# Side chains at the interface of a NapD minibinder

The target was the chaperone NapD from Gammaproteobacteria.

Target sequence: MAAPTHISSLLVHVRPELLAAVKANLRQLEGLELHQESPQGKLVVVLETEHERHILARIEQINALPGVLNAALVYHELLEAEGDAE

Starting binder sequence: SYHSAYASANLGLPYFSKKDNVLAMGFGNRVIYFREGFDLEEALRRLSYAINHFRPSEKEIEKVLKKIEKAAKKGDKKKIIKIIAKFIASIQ

Predicted starting complex, target first:
């Protein structure tokens, strides 16, 4: 029996001079896939969480990191456990 | 037919159809069939809307469709959703 899975993506803008530090901090967060879309500080983050509240907590956590200008939710899908392929 | 309702997607938009609980997505001459029972209609609609709104290049669209097709052949619904989620954010 599997719990529902929330898949979400965030667009994160960071100060370019702090990009490496922000990426290092993001990589410490569980359930997070980090993608760099621009060396000038645009990042895409994909989250896999077991609950919607974890998405909000991650967004708040990311927005609090030094060097982060903005982190915003772009996409969210709830994957029900029923009938899902693995 | 349901396929023809979205035939104008050759103007740079992906289209989708569903018949006998089998969902398919097309772009140009490419058609991707999804495993029976996958509930991907909303994700595909969101992808099509994002492409229409942000107008990524044909190269970018083909690249994401190849990734989706590969995951679809493996029946990996979660991977398909992650690819879509990443792409939609990346083209903002």
């Amino acid at each position: 029996m599997a719990a529902p899975t929330h898949i979400s993506s965030l667009l994160v803008h960071v100060r370019p001079e702090l990009l490496a530090a922000v990426k290092a901090n993001l990589r410490q967060l569980e359930g997070l896939e980090l993608h760099q879309e621009s060396p000038q500080g645009k990042l895409v983050v994909v989250l896999e969480t077991e609950h919607e509240r974890h998405i909000l907590a991650r967004i708040e956590q990311i927005n609090a990191l030094p060097g982060v200008l903005n982190a915003a939710l772009v996409y969210h899908e709830l994957l029900e456990a029923e009938g899902d392929a693995e | 037919s349901y396929h023809s309702a979205y035939a104008s997607a050759n103007l740079g938009l992906p289209y989708f159809s569903k018949k006998d609980n089998v969902l398919a997505m097309g772009f140009g001459n490419r058609v991707i069939y999804f495993r029976e029972g996958f509930d991907l209609e909303e994700a595909l609609r969101r992808l099509s809307y994002a492409i229409n709104h942000f107008r990524p290049s044909e190269k970018e669209i083909e690249k994401v469709l190849k990734k989706i097709e590969k995951a679809a052949k493996k029946g990996d619904k979660k991977k398909i959703i992650k690819i879509i989620a990443k792409f939609i954010a990346s083209i903002q």

All structures and binding effects described here were computed, and none were measured.

## Helix 4 and the target's strands

Trial 1 made two swaps in the binder: R to H at position 35, which had no steady target contact, and K to A at position 78. K78 had rested against target L79 and formed a salt bridge with E48. The modelled interaction became much weaker, so the starting design remained the running best. H35 made no lasting contact and A78 only grazed target I7 and L79. Losing lysine's reach and charge probably outweighed a new hydrogen bond from binder K86 to target H35.

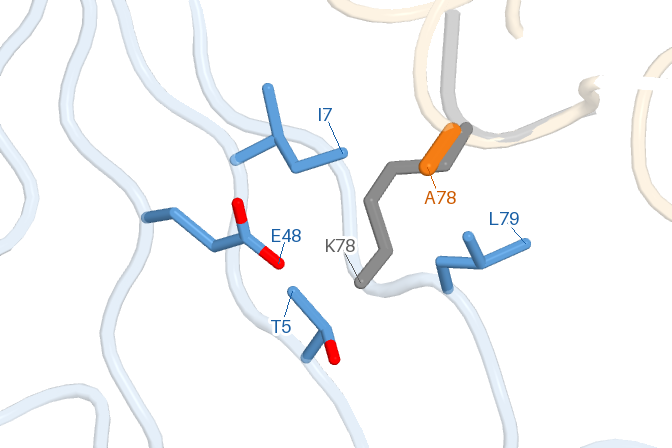
K to A at position 78, with the old side chain gray, the new one orange, and target I7, E48 and L79 blue. Here and below, any dashes link polar atoms that lie close in one sampled model; some don't hold up in repeat predictions, and the text doesn't count them.

Trial 2 combined R to W at position 46 with K to N at position 86. R46 had hydrogen-bonded to the backbone of target V74 and leaned on Y75, while K86 lay against target H35. The result was a far poorer predicted binder. Both new residues retained that packing, and N86 added a hydrogen bond to target Q36. The lost backbone bond or the removal of positive charge may have been responsible.

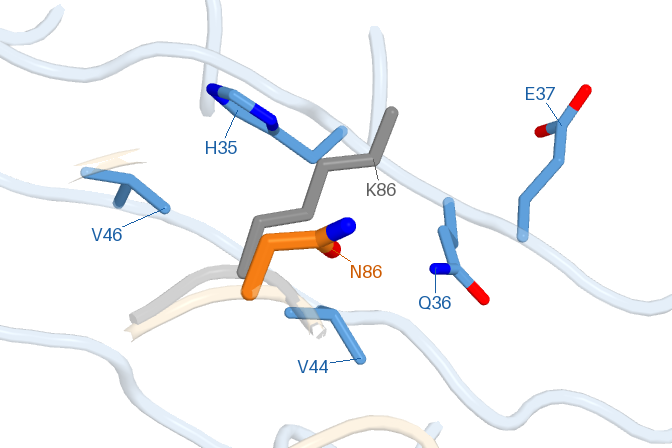
K to N at position 86, beside target H35, Q36 and E37.

In trial 3, R to W at position 46 accompanied K to F at position 82. K82 had lain across target I7 and V46 and formed salt bridges with E33 and E48. Predicted binding fell sharply, and the variant could not be placed reliably on the target. Phenylalanine cannot pair with acidic groups, a plausible cost, although the swap at 46 may have contributed.

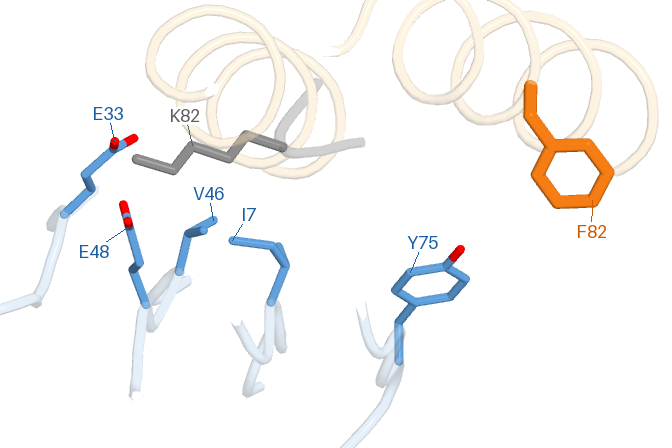
K to F at position 82, overlaid on the earlier pose near target E33, V46 and E48.

Trial 4 introduced K to E at position 78 and I to L at position 81. K78 had paired with target E48, and I81 had nestled among target I7, E77 and L79. The modelled interaction weakened greatly, leaving no dependable pose. Repulsion from target E48 was a likely cause, but leucine's different shape could not be excluded.

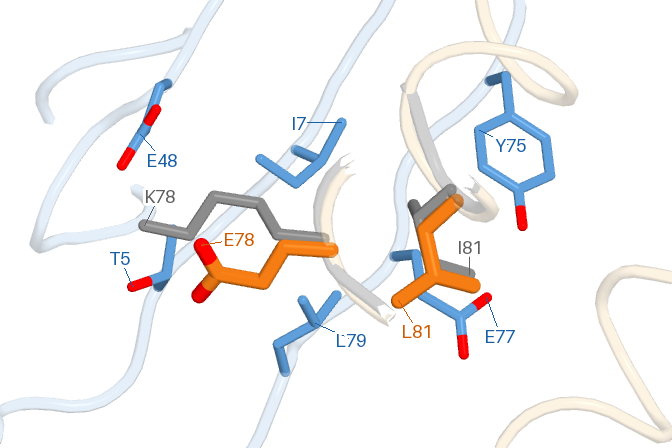
K to E at position 78 and I to L at position 81, on the earlier pose with target I7, E48 and L79.

Trial 5 tested I to V at position 68, away from the contacts, with S to K at position 90. S90 had touched target E37 and hydrogen-bonded through its backbone to target K42. Predicted binding was essentially unchanged, and the swaps were not kept. V68 stayed out of contact and K90 preserved both interactions, presumably because a backbone bond needs no particular side chain.

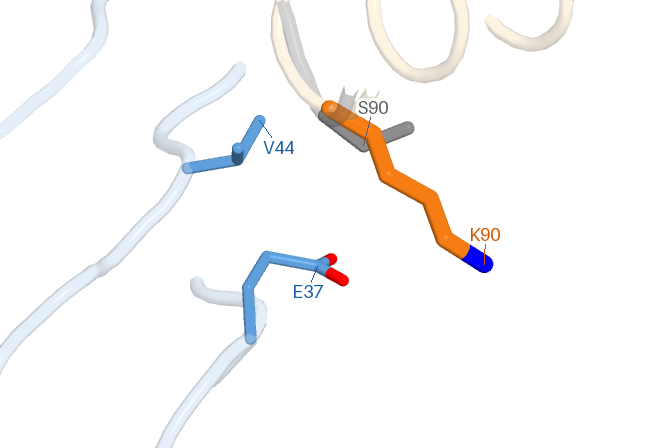
S to K at position 90, near target E37 and V44.

## The surface around target I7 and Y75

Trial 6 brought I to E at position 81 and I to Q at position 88. I81 had contacted target I7, E77 and L79, and I88 had covered Y75. This variant was a much poorer predicted binder, with no trustworthy placement. Polar groups probably suited this largely hydrophobic patch badly, especially a negative charge near target E77.

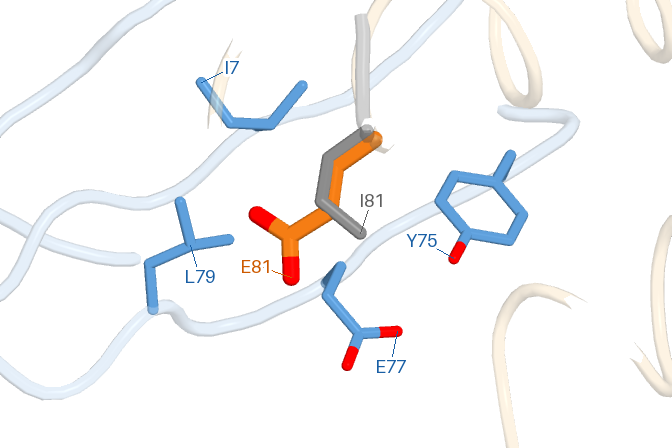
I to E at position 81, on the earlier pose among target I7, E77 and L79.

Trial 7 swapped A to E at positions 85 and 89. A85 had touched target Y75 and made a backbone hydrogen bond to S9, while A89 sat against target V44 and V74. The modelled interaction grew far weaker, and the pose became uncertain. Alanine lets a helix lie close to a sheet, so the glutamates likely lacked both room and access to water.

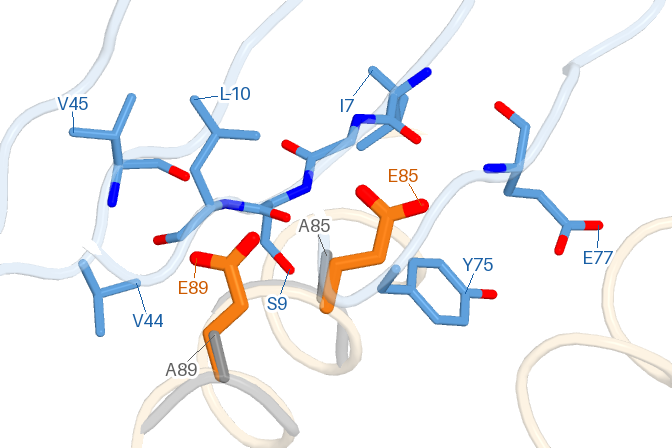
A to E at positions 85 and 89, on the earlier pose over target S9, V44 and Y75.

Trial 8 paired F to V at position 38, in a noncontacting loop, with K to Y at position 78, the partner of target E48. Predicted binding weakened. V38 remained apart from the target, while Y78 lay against target T5 and L79 without a salt bridge. Aromatic packing apparently did not replace the charge pair, though the loop swap might also have mattered.

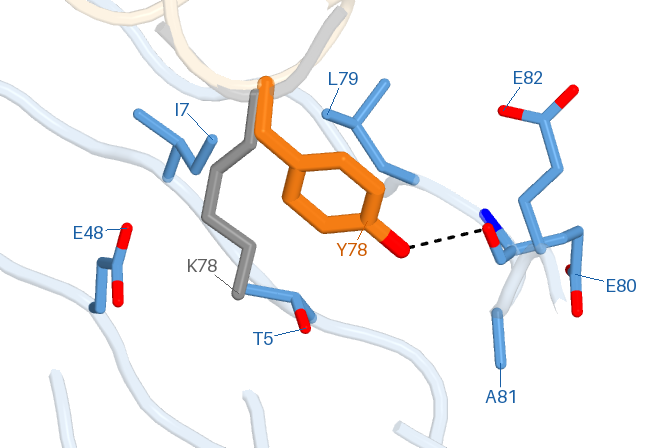
K to Y at position 78, with target T5, E48 and L79.

Trial 9 changed two residues that had touched target Y75, through A to N at position 85 and I to L at position 88. A much poorer predicted binder resulted, and the starting design was still the running best. No reliable pose emerged. Crowding at 85 would agree with trial 7, but altered branching at 88 offered another explanation.

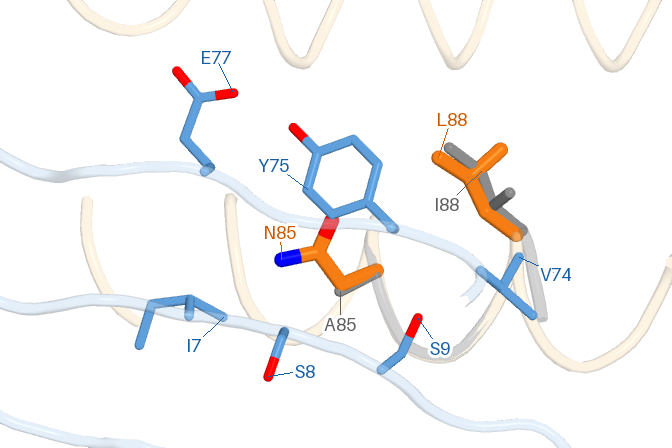
A to N at position 85 and I to L at position 88, on the earlier pose near target S9 and Y75.

## The polar borders at target H35, E37 and E77

Trial 10 joined E to S at position 42 with K to R at position 86. E42 had only brushed target E77, and K86 had rested on target H35. The modelled interaction became stronger, and this variant became the running best. S42 hydrogen-bonded to target E77, while R86 added a hydrogen bond to target H35 and a salt bridge with E37. Relief of repulsion between glutamates and arginine's broader bonding group could each have helped.

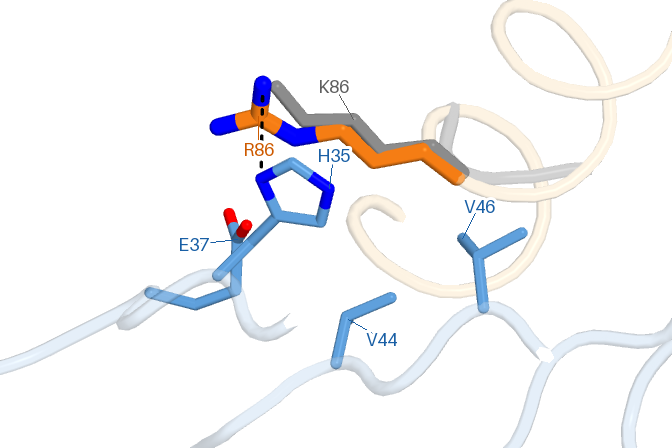
K to R at position 86, beside target H35 and E37.

On that background, trial 11 made K to E at position 79, which lacked steady contacts, and S to K at position 90, next to target E37 and K42. Predicted binding held about level, so neither swap was retained. E79 found no partner and K90 reproduced serine's contacts, again suggesting tolerance at 90.

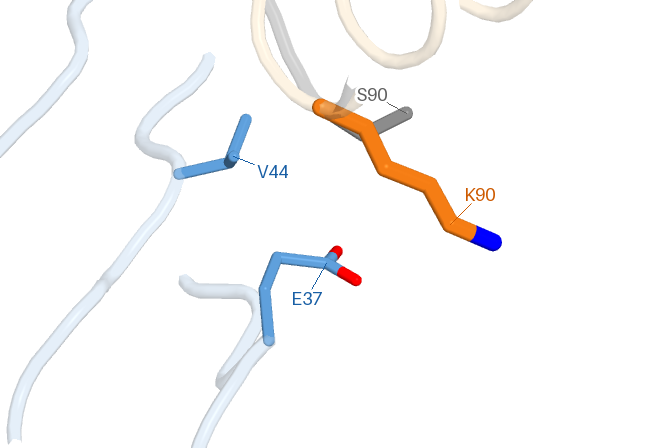
S to K at position 90, with target E37 and V44.

Trial 12 used S to Q at position 42 and S to G at position 90. The serines had hydrogen-bonded to target E77 and K42, respectively. The variant was a poorer predicted binder than the running best. Q42 kept its bond, but G90 merely skimmed the target. Binder R46 shifted from target V74 to H76 and E77, and binder K82 lost its packing against target E48. Glycine may have loosened the helix end, or glutamine may have disturbed its neighbours.

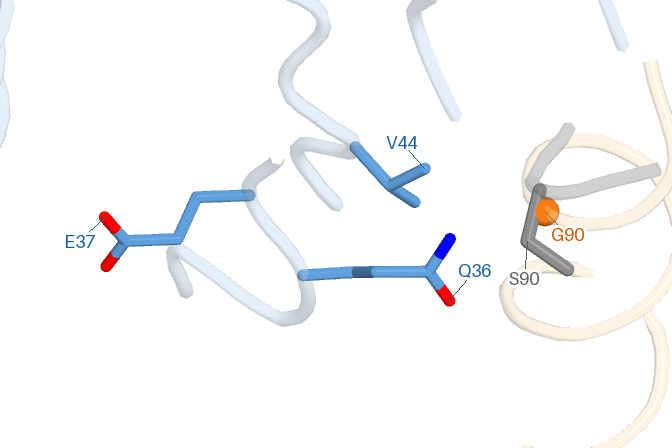
S to G at position 90, near target Q36, E37 and V44.

Trial 13 applied S to G at position 42 and R to K at position 86, replacing the partner of target E77 and that of target H35 and E37. The modelled interaction got weaker. G42 scarcely reached the target, and K86 retained only packing against target H35. Binder R46 traded its bond to target V74 for a salt bridge with E77. The polar contacts lost at either swapped position could explain the decline.

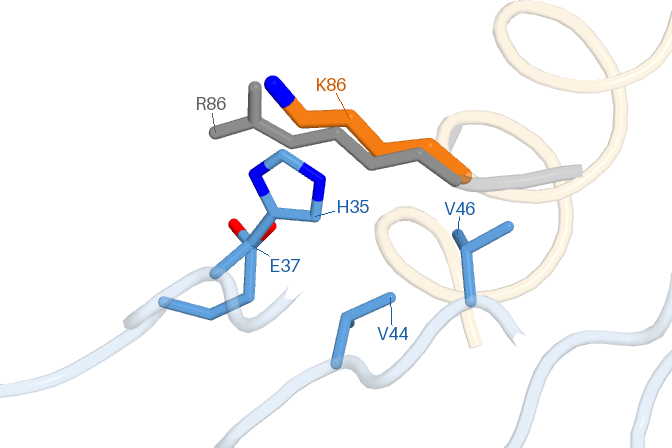
R to K at position 86, beside target H35 and E37.

## The face of helix 4 and the supporting fold

Trial 14 combined K to F at position 82 with R to H at position 86. K82 had paired with target E33 and E48, and R86 with target E37. Predicted binding dropped steeply, and the binder's placement was unresolved. Removing positive charge opposite these glutamates was the likely cost, since histidine is mostly neutral at physiological pH.

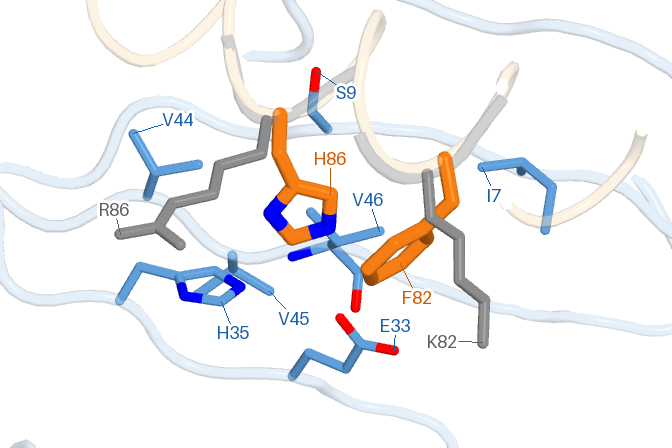
K to F at position 82 and R to H at position 86, on the earlier pose with target E33, H35 and V46.

Trial 15 made K to E at position 78 and I to V at position 88. K78 had engaged target E48 and L79, and I88 target Y75. The modelled interaction was much weaker. E78 still touched target L79 but put like charge beside E48, while the shorter V88 hardly reached target V74 and Y75. Repulsion and looser packing probably both contributed.

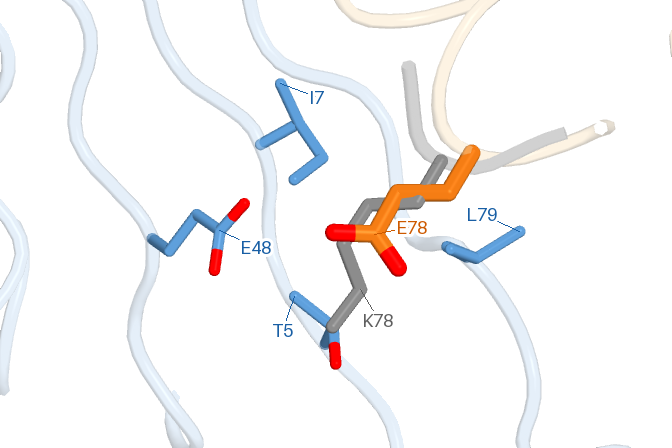
K to E at position 78, near target E48 and L79.

In trial 16, I to V at position 88 came with A to W at position 89. The old residues had together covered target V44, V74 and Y75. This gave a far poorer predicted binder without a credible pose. Tryptophan was probably too bulky for alanine's space, and valine may again have reduced packing.

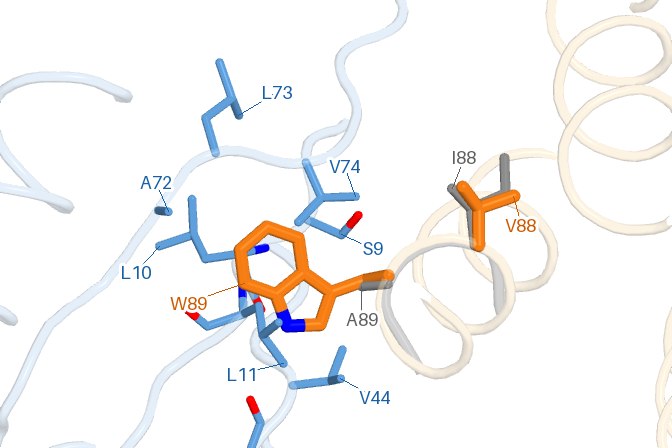
I to V at position 88 and A to W at position 89, on the earlier pose over target L11, V44 and V74.

Trial 17 introduced F to Y at position 27, in strand 2, and F to L at position 38, in a loop. Neither phenylalanine had steadily touched the target. The variant was a better predicted binder and took over as the running best, carrying S42 and R86 with it. Neither new residue made a steady contact, so the contacts did not explain the gain.

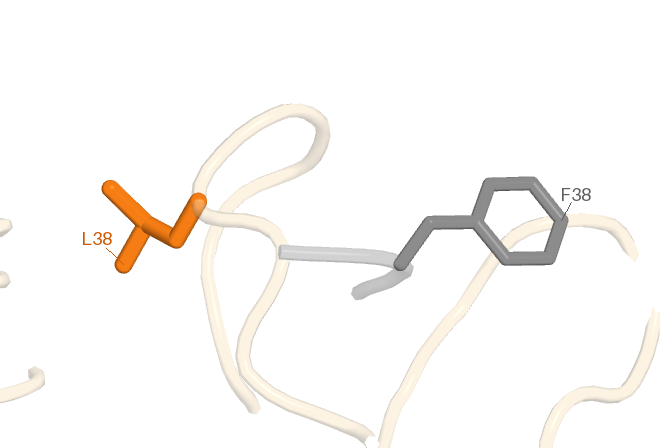
F to L at position 38, with the old binder laid onto the new pose and no target residue close enough to draw.

Trial 18 tested A to F at position 43 and A to E at position 89. A43 had lightly touched target Y75 and E77, and A89 had sat against target V44 and V74. The modelled interaction weakened severely, and no pose could be trusted. Glutamate again seemed ill suited to the valines, although bulk at 43 may also have interfered.

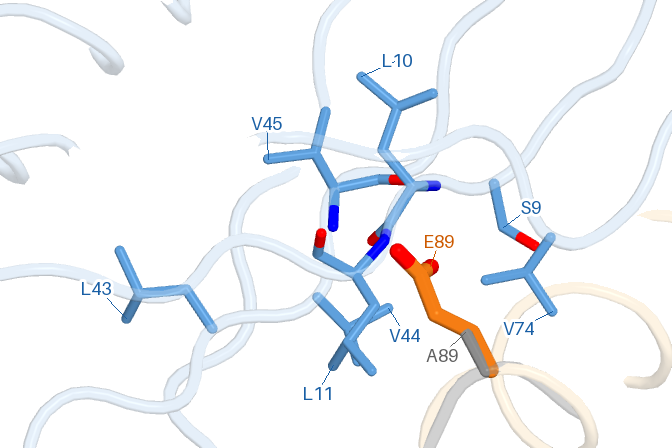
A to E at position 89, on the earlier pose near target V44 and V74.

Trial 19 paired R to K at position 86 with A to I at position 89. R86 had hydrogen-bonded to target H35, and A89 had met target V44 and V74. Predicted binding was far weaker, with no dependable placement. The milder loss with K86 in trial 13 suggested that even a hydrophobic side chain could be too large at 89.

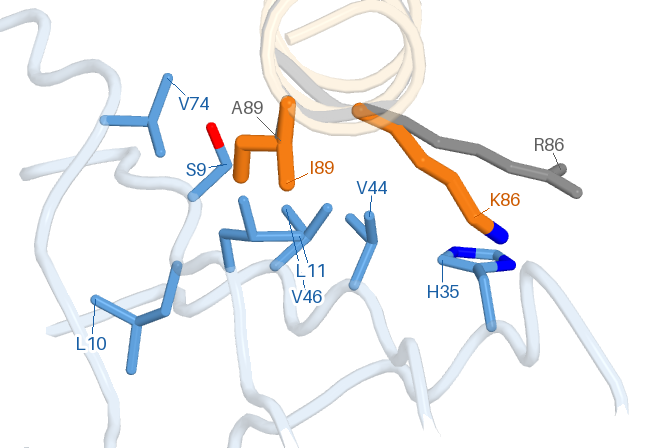
R to K at position 86 and A to I at position 89, on the earlier pose with target H35, V44 and V74.

## The interface as a whole

The best design overall came from trial 17 and was a far better predicted binder than the start. It carried F to Y at position 27, F to L at position 38, E to S at position 42 and K to R at position 86.

Final binder sequence: SYHSAYASANLGLPYFSKKDNVLAMGYGNRVIYFREGLDLESALRRLSYAINHFRPSEKEIEKVLKKIEKAAKKGDKKKIIKIIARFIASIQ

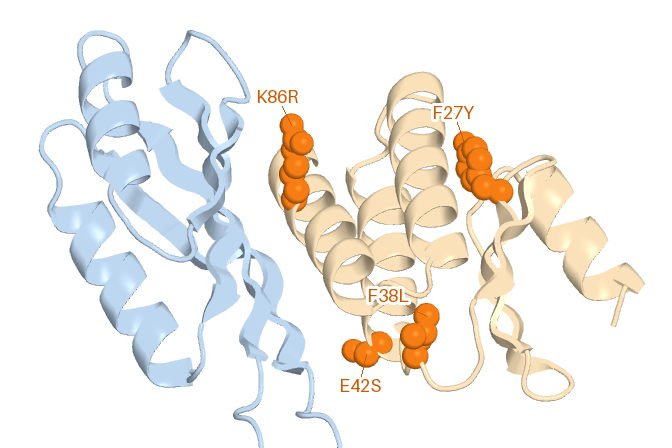
The final complex, with the target pale blue, the binder pale orange and side chains that differ from the start as orange spheres.

The predictions favored a helix lying close against NapD's strands. Its centre used small alanines at binder positions 85 and 89, with hydrophobic isoleucines at 81 and 88 covering target I7, L79 and Y75. Long, positive side chains bordered it: K78 paired with target E48, K82 with target E33 and E48, and R86 hydrogen-bonded to target H35, though its salt bridge to E37 was absent from the final model. From helix 2, S42 bonded to target E77 and R46 to the backbone of target V74. Position 90 accepted serine or lysine.

Because swaps came in pairs, individual preferences remained inferences. Taken together, the predictions favored avoiding added bulk at 85 and 89, polar or shorter replacements for the isoleucines, glycine at 42 or 90, and loss of positive charge at 46, 78, 82 or 86.